Scientist: The target is a bacterial protein containing a phosphotyrosine protein phosphatase I domain. Its site spans helices, a strand and loops, mixing acidic and hydrophobic side chains.

The target sequence is: MNHLLFVCSQNRLRSPTAEHVFSAYRSVECMSAGTNNDAEVALSGELVEWADIIFVMEKAHRNKLSSKFKRHLAGKRVICLDIPDDYEYMQEELVQLLKTRVSRHVPDLAAGGLAVHPADMR

The starting minibinder, 74 residues long, is: SLAQAEREIEEARQKLQRMLSNAESLFIAAMSKGGLSKQDRADNKEEFENRVHAAHLIFEKRVEIVLAAYAASQ

The two are predicted to dock like this:
């Protein structure tokens, strides 16, 4: 089971969208956080250690991650998606960018199928 | 199975306790350094609070997933 951590500045738009989208897949567990101290969920060593793969939205997020959490990053993949702060939560264009750019780095993403949502039990 | 779900939740609880213990140890160590400014102390407290919050979020996410998988298996 791959643990995916999505990181942006505030943890309000881009990274929560990614967490929601990829939590639909049974093969991964997802969390999201922000690099800013006032983020909804602030990034911490625990989240970095929990992750197998860390996806950052911009190079600035990677720089903050590397500078503050260097010792937690040993052996972790850090991937910059290059997605600018131009989108609303769950905006369709953002969802499609995330699906395209994340899936190339998570082999077997769809192999486990989709998670069952409480309101969508079949 | 119910037994499997209970084992997975207990494992998650034990991991939570280890993360909380680690956060406390790091906070104690950070606060024991000499020469801390008022800002340094505030930063240490905020880092501690963020670690505790993250530990609980990881636990809650894991429990949610385990329970959803159990419900789907019924």
């Amino acid at each position: 089971m791959n643990h995916l951590l999505f990181v942006c500045s505030q943890n309000r738009l881009r990274s929560p969208t990614a967490e929601h989208v990829f939590s639909a897949y049974r093969s991964v567990e997802c969390m999201s956080a922000g690099t800013n101290n006032d983020a909804e969920v602030a990034l911490s060593g625990e989240l970095v250690e929990w992750a197998d793969i860390i996806f950052v939205m911009e190079k600035a997020h990677r720089n903050k991650l590397s500078s503050k959490f260097k010792r937690h990053l040993a052996g972790k993949r850090v991937i910059c998606l290059d997605i600018p702060d131009d989108y609303e939560y769950m905006q369709e264009e953002l969802v499609q960018l995330l699906k395209t750019r994340v899936s190339r780095h998570v082999p077997d993403l769809a192999a486990g199928g989709l998670a069952v949502h409480p309101a969508d039990m079949r | 199975s119910l037994a499997q779900a209970e084992r997975e939740i207990e494992e998650a609880r034990q991991k939570l306790q280890r993360m909380l213990s680690n956060a406390e140890s790091l906070f104690i160590a950070a606060m024991s350094k000499g020469g801390l400014s008022k800002q340094d102390r505030a930063d240490n407290k905020e880092e501690f609070e963020n670690r505790v919050h993250a530990a609980h979020l990881i636990f809650e996410k894991r429990v949610e997933i385990v329970l959803a998988a159990y419900a789907a298996s019924q």

Colleague: The binder meets that site mainly through its second helix. All structures and outcomes here are model predictions, so experiments might tell a different story. Each variant is compared with the baseline, the best design so far.

Scientist: Does the variant with K to L at position 15 and R to L at position 62 hold the target more tightly?

Colleague: Seemingly not; its predicted grip loosens greatly. Binder R62 forms a salt bridge with target E29, while K15, on the first helix, only grazes target W50. The variant has no reliable pose. Losing the bridge is a plausible cause, but neither edit is tested alone.

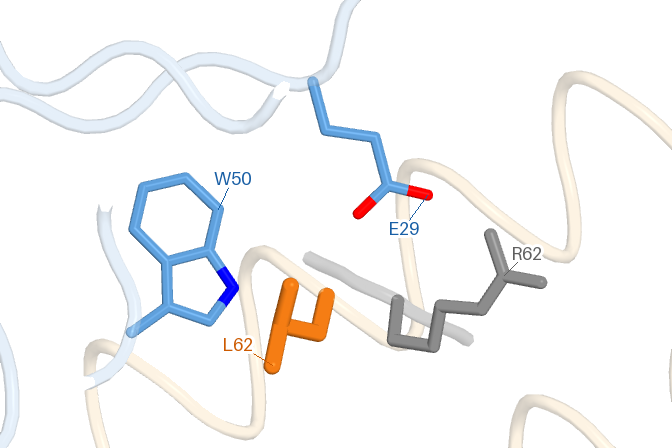
R to L at position 62 with target E29 and W50, showing the old side chain in gray, the new in orange and target residues in blue. Only one of the repeated predictions is pictured each time, with dashes for its possible hydrogen bonds; the description keeps to bonds found in a majority of the models.

Scientist: Is the interaction likely to be reinforced by I to L at position 58?

Colleague: No, it is predicted to be undermined. Binder I58 nestles against target M31, E46, L47 and W50. Leucine is similarly hydrophobic yet leaves the placement uncertain, suggesting that shape matters here.

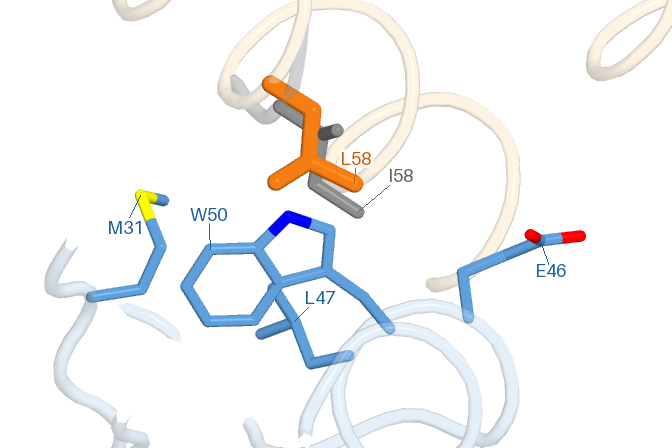
I to L at position 58, with target M31, E46, L47 and W50.

Scientist: Should R to Y at position 51 with I to Y at position 58 be avoided?

Colleague: Yes, predicted binding drops sharply. Tyrosine cannot keep binder R51's salt bridge to target E46, and may crowd the patch that I58 occupies. With two edits and no dependable pose, the cause stays open.

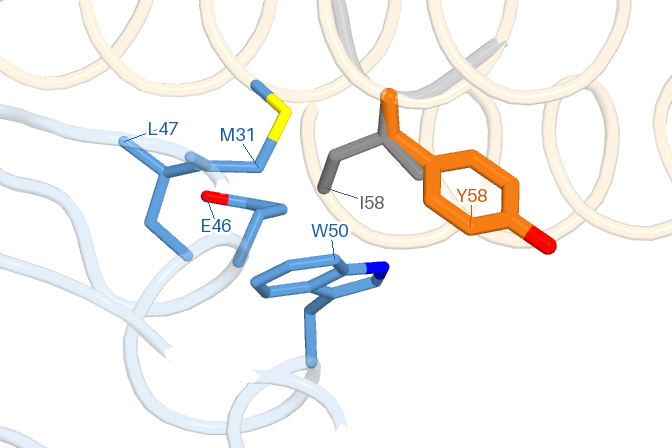
I to Y at position 58, laid onto the baseline pose, with target M31, E46, L47 and W50.

Scientist: Is the binder improved by R to W at position 51 and A to Q at position 54?

Colleague: It appears not; modelled binding worsens. Tryptophan also lacks the charge to bridge to target E46, and glutamine adds polar bulk where binder A54 rests on target L47. Either could hurt, and the new contacts are uncertain.

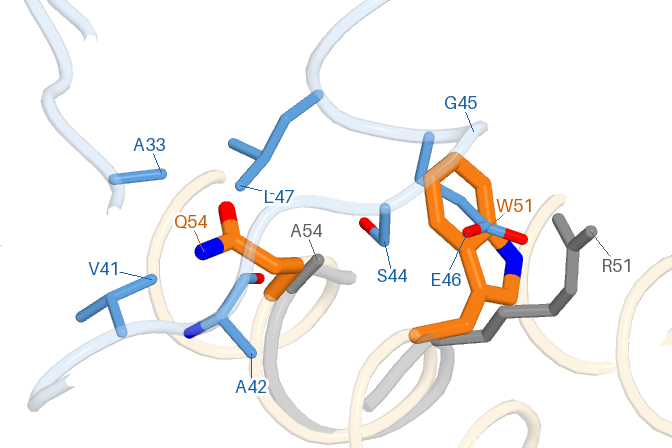
R to W at position 51 and A to Q at position 54, laid onto the baseline pose, with target residues including E46 and L47.

Scientist: With R to E at position 51, does the binder become less sticky?

Colleague: No, it is predicted to become stickier, and this becomes the baseline. Binder E51 gives up the salt bridge but lies against target S44, G45 and E46, hydrogen bonding to the backbone of the last two. Backbone amides suit a carboxylate, which apparently outweighs the like charge of target E46.

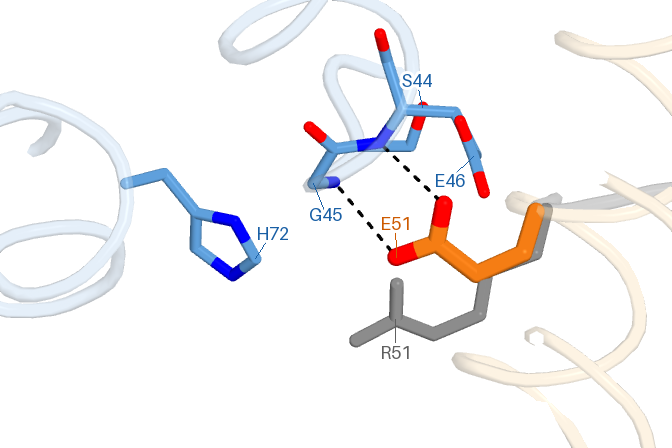
R to E at position 51, with target S44, G45 and E46.

Scientist: What is the expected outcome of L to F at position 57?

Colleague: Much diminished binding is expected. Binder L57 leans on target V41, and with phenylalanine no convincing pose emerges. The rigid ring may not fit there.

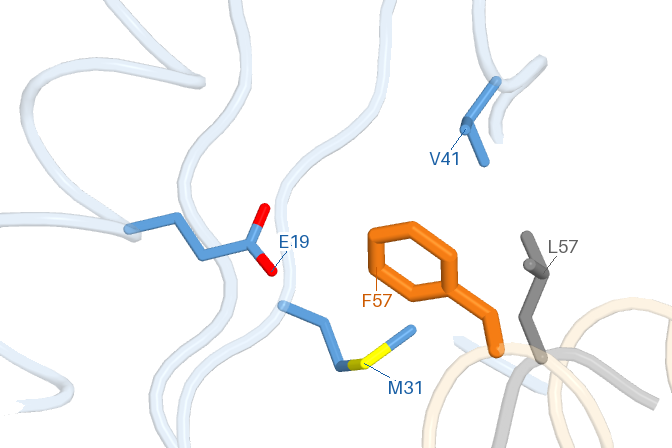
L to F at position 57, with target E19, M31 and V41.

Scientist: Does the variant with E to R at position 51 and H to K at position 53 hold on more tightly?

Colleague: Seemingly not; its computed grip loosens. Binder K53 hydrogen bonds to the backbone of target E40, a residue that histidine only brushes. R51 regains its salt bridge but loses glutamate's backbone bonds, and undoing that earlier gain probably explains the decline.

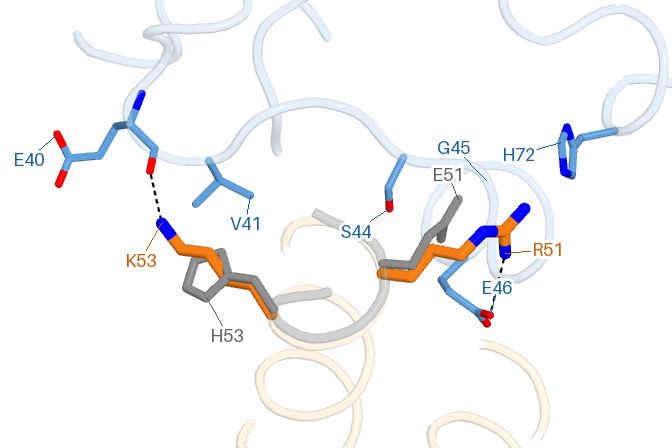
E to R at position 51 and H to K at position 53, with target E40, V41, G45 and E46.

Scientist: Is the interaction likely to be reinforced by M to V at position 19 and E to Q at position 51?

Colleague: No, the predictions have it weakened. Binder V19, on the first helix, still touches target E46, but Q51 merely skims target S44 and E46, and binder I58 loses target M31. The backbone bonds may need a carboxylate, though valine could share the blame.

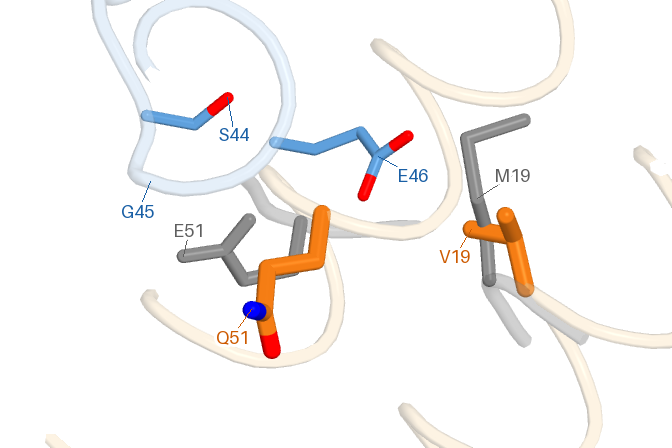
M to V at position 19 and E to Q at position 51, with target S44, G45 and E46.

Scientist: Should I to T at position 65 be avoided?

Colleague: No, it greatly boosts predicted binding and is carried forward. Binder I65 simply rests on target E29, whereas T65 also hydrogen bonds to it and touches target M1. A small hydroxyl-bearing side chain seems to suit this acidic strand. Nearby, binder K61 gains a hydrogen bond to the backbone of target C30.

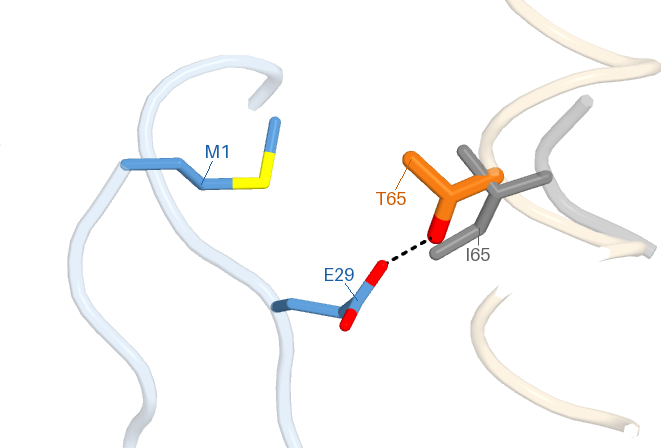
I to T at position 65, with target M1 and E29.

Scientist: Is the binder improved by I to A at position 58?

Colleague: It appears not; computed binding worsens severely, with no trustworthy pose. Alanine probably cannot fill isoleucine's space among target M31, L47 and W50. Together with the leucine result, that suggests both volume and branching count.

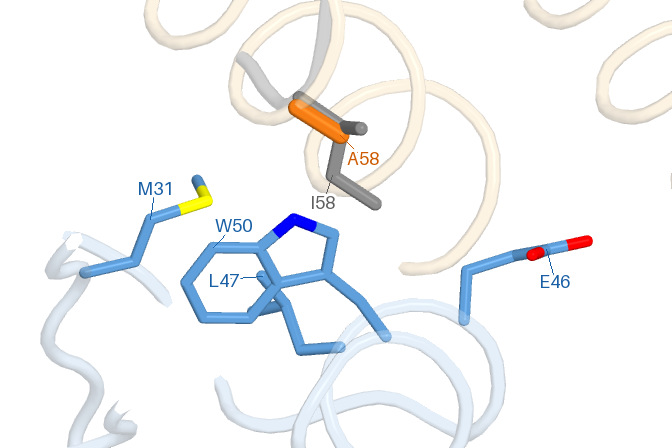
I to A at position 58, laid onto the baseline pose, with target M31, E46, L47 and W50.

Scientist: With K to V at position 61, does the binder become less sticky?

Colleague: Yes, far less sticky in the predictions. Binder K61 forms a salt bridge with target E19, lies along E29 and M31, and bonds to the C30 backbone. The variant cannot be placed reliably, but short, uncharged valine offers neither polar interaction.

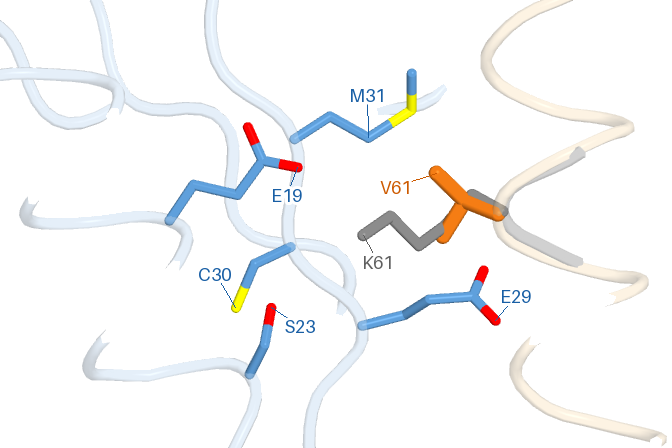
K to V at position 61, laid onto the baseline pose, with target E19, E29, C30 and M31.

Scientist: What is the expected outcome of M to Y at position 19 and N to G at position 50?

Colleague: Expected binding is greatly diminished. Binder Y19 touches target E46 as methionine does, while G50 loses faint contacts with target A42 and S44, and binder K61 loses its backbone bond. Glycine may destabilize the second helix, or tyrosine may be too bulky; this pair cannot separate them.

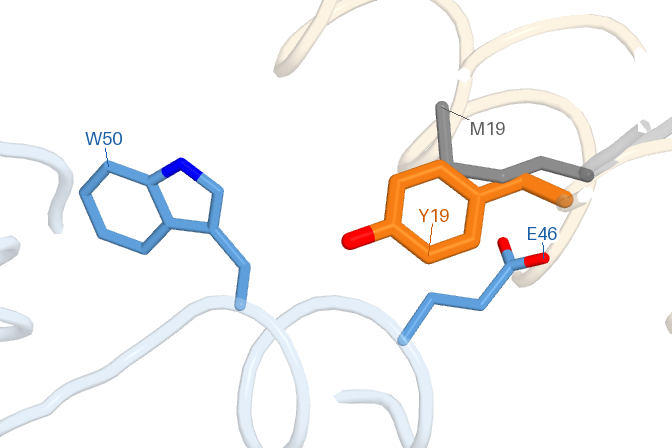
M to Y at position 19, with target E46 and W50.

Scientist: Does E to H at the binder's own position 46 tighten its hold?

Colleague: Seemingly not; the modelled grip stays similar, so the baseline stands. Glutamate hardly reaches target N37, while histidine hydrogen bonds to its backbone. That bond to a loop apparently adds little.

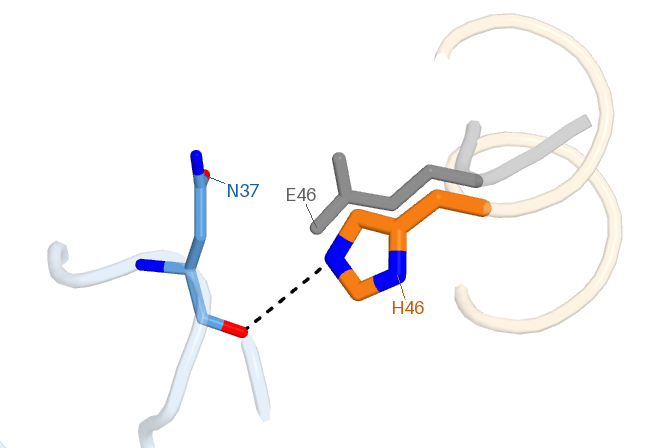
E to H at binder position 46, with target N37.

Scientist: Is the interaction likely to be reinforced by T to W at position 65?

Colleague: No, it is expected to be undermined. Binder W65 keeps contact with target M1 but loses E29, hydrogen bond included. Binder K61 also loses its bond to target C30, so the large ring may disturb the fit along the strand.

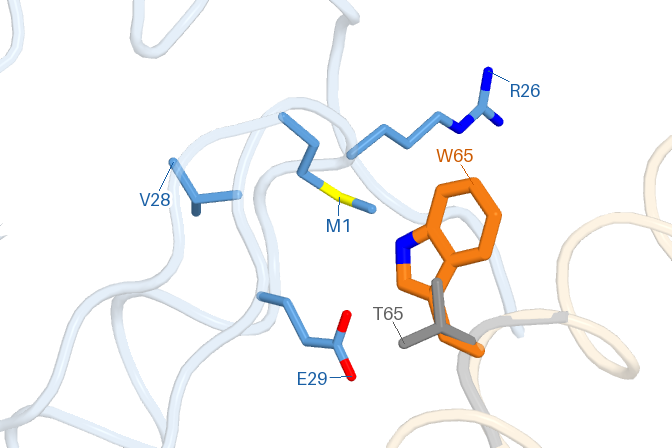
T to W at position 65, with target M1, R26, V28 and E29.

Scientist: Should T to Y at position 65 be avoided?

Colleague: Yes, predicted binding falls steeply. Binder Y65 still touches target M1 and E29, but hydrogen bonds to the backbone of target R26 instead of to E29. The bond's partner seems to matter, though the contacts don't explain why tyrosine costs more than tryptophan.

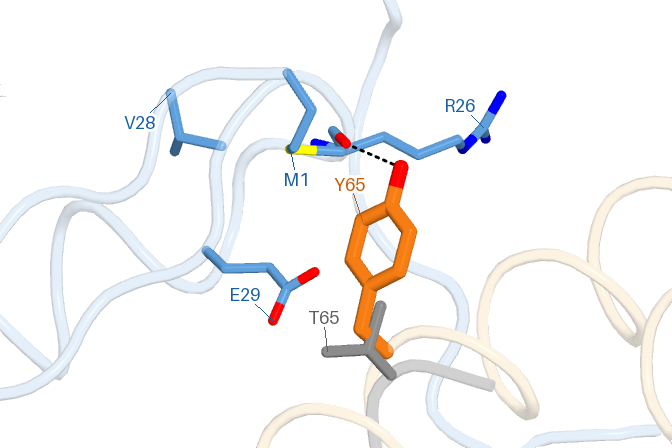
T to Y at position 65, with target M1, R26, V28 and E29.

Scientist: Is the binder improved by E to R at position 46?

Colleague: It appears not; computed binding hardly changes, and the edit is dropped. Binder R46 meets target N37 more fully than glutamate does, but again the extra contact seems unimportant.

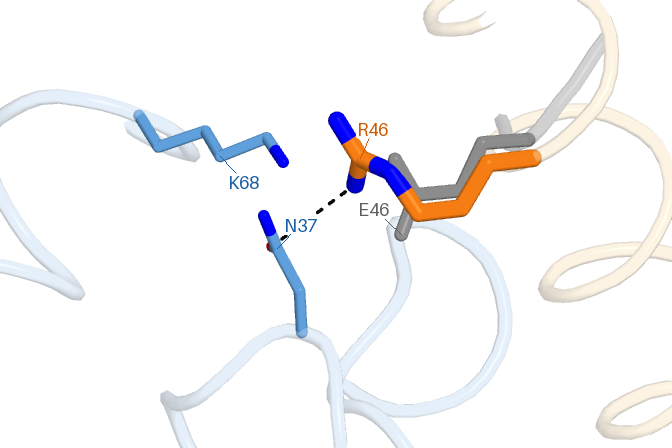
E to R at binder position 46, with target N37 and K68.

Scientist: With A to Q at position 23 and E to D at position 47, does the binder become less sticky?

Colleague: No, it is modelled as stickier, and both edits are kept. Neither original residue has a lasting target contact. Now binder Q23, on the first helix, hydrogen bonds to target E46, and binder D47 forms a salt bridge with target K68. Both give a charged residue a suitable partner, so either or both may contribute.

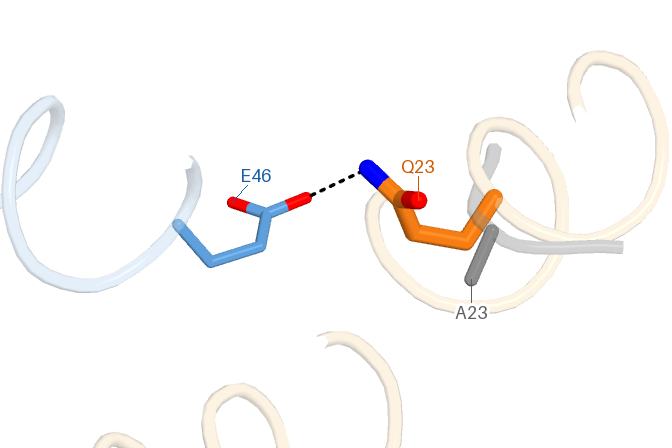
A to Q at position 23, with target E46.

Scientist: Which design ranks best overall?

Colleague: That last one, predicted to bind far better than the start. It combines A to Q at position 23, E to D at position 47, R to E at position 51 and I to T at position 65.

Its sequence is: SLAQAEREIEEARQKLQRMLSNQESLFIAAMSKGGLSKQDRADNKEDFENEVHAAHLIFEKRVETVLAAYAASQ

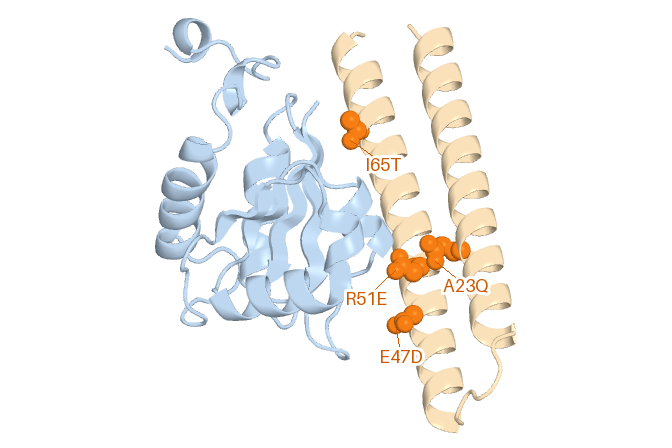
The final complex, with the target pale blue, the binder pale orange and side chains that differ from the start as orange spheres.

Scientist: So what does this target want from a binder?

Colleague: The predictions favor a closely fitted hydrophobic center: isoleucine at 58 against target M31, L47 and W50, flanked by binder A54 and L57. Around it, they favor glutamate at 51 for the backbone of target G45 and E46, lysine at 61 for target E19 and C30, and threonine at 65 for target E29. Binder M19, Q23, D47, A54 and R62 look worth keeping, though that evidence comes from paired edits.

They disfavor reshaping or shrinking binder I58, placing aromatic rings at 57 or 65, and trading K61 for a short hydrophobic residue. Extra contact with target N37 brings no clear predicted benefit.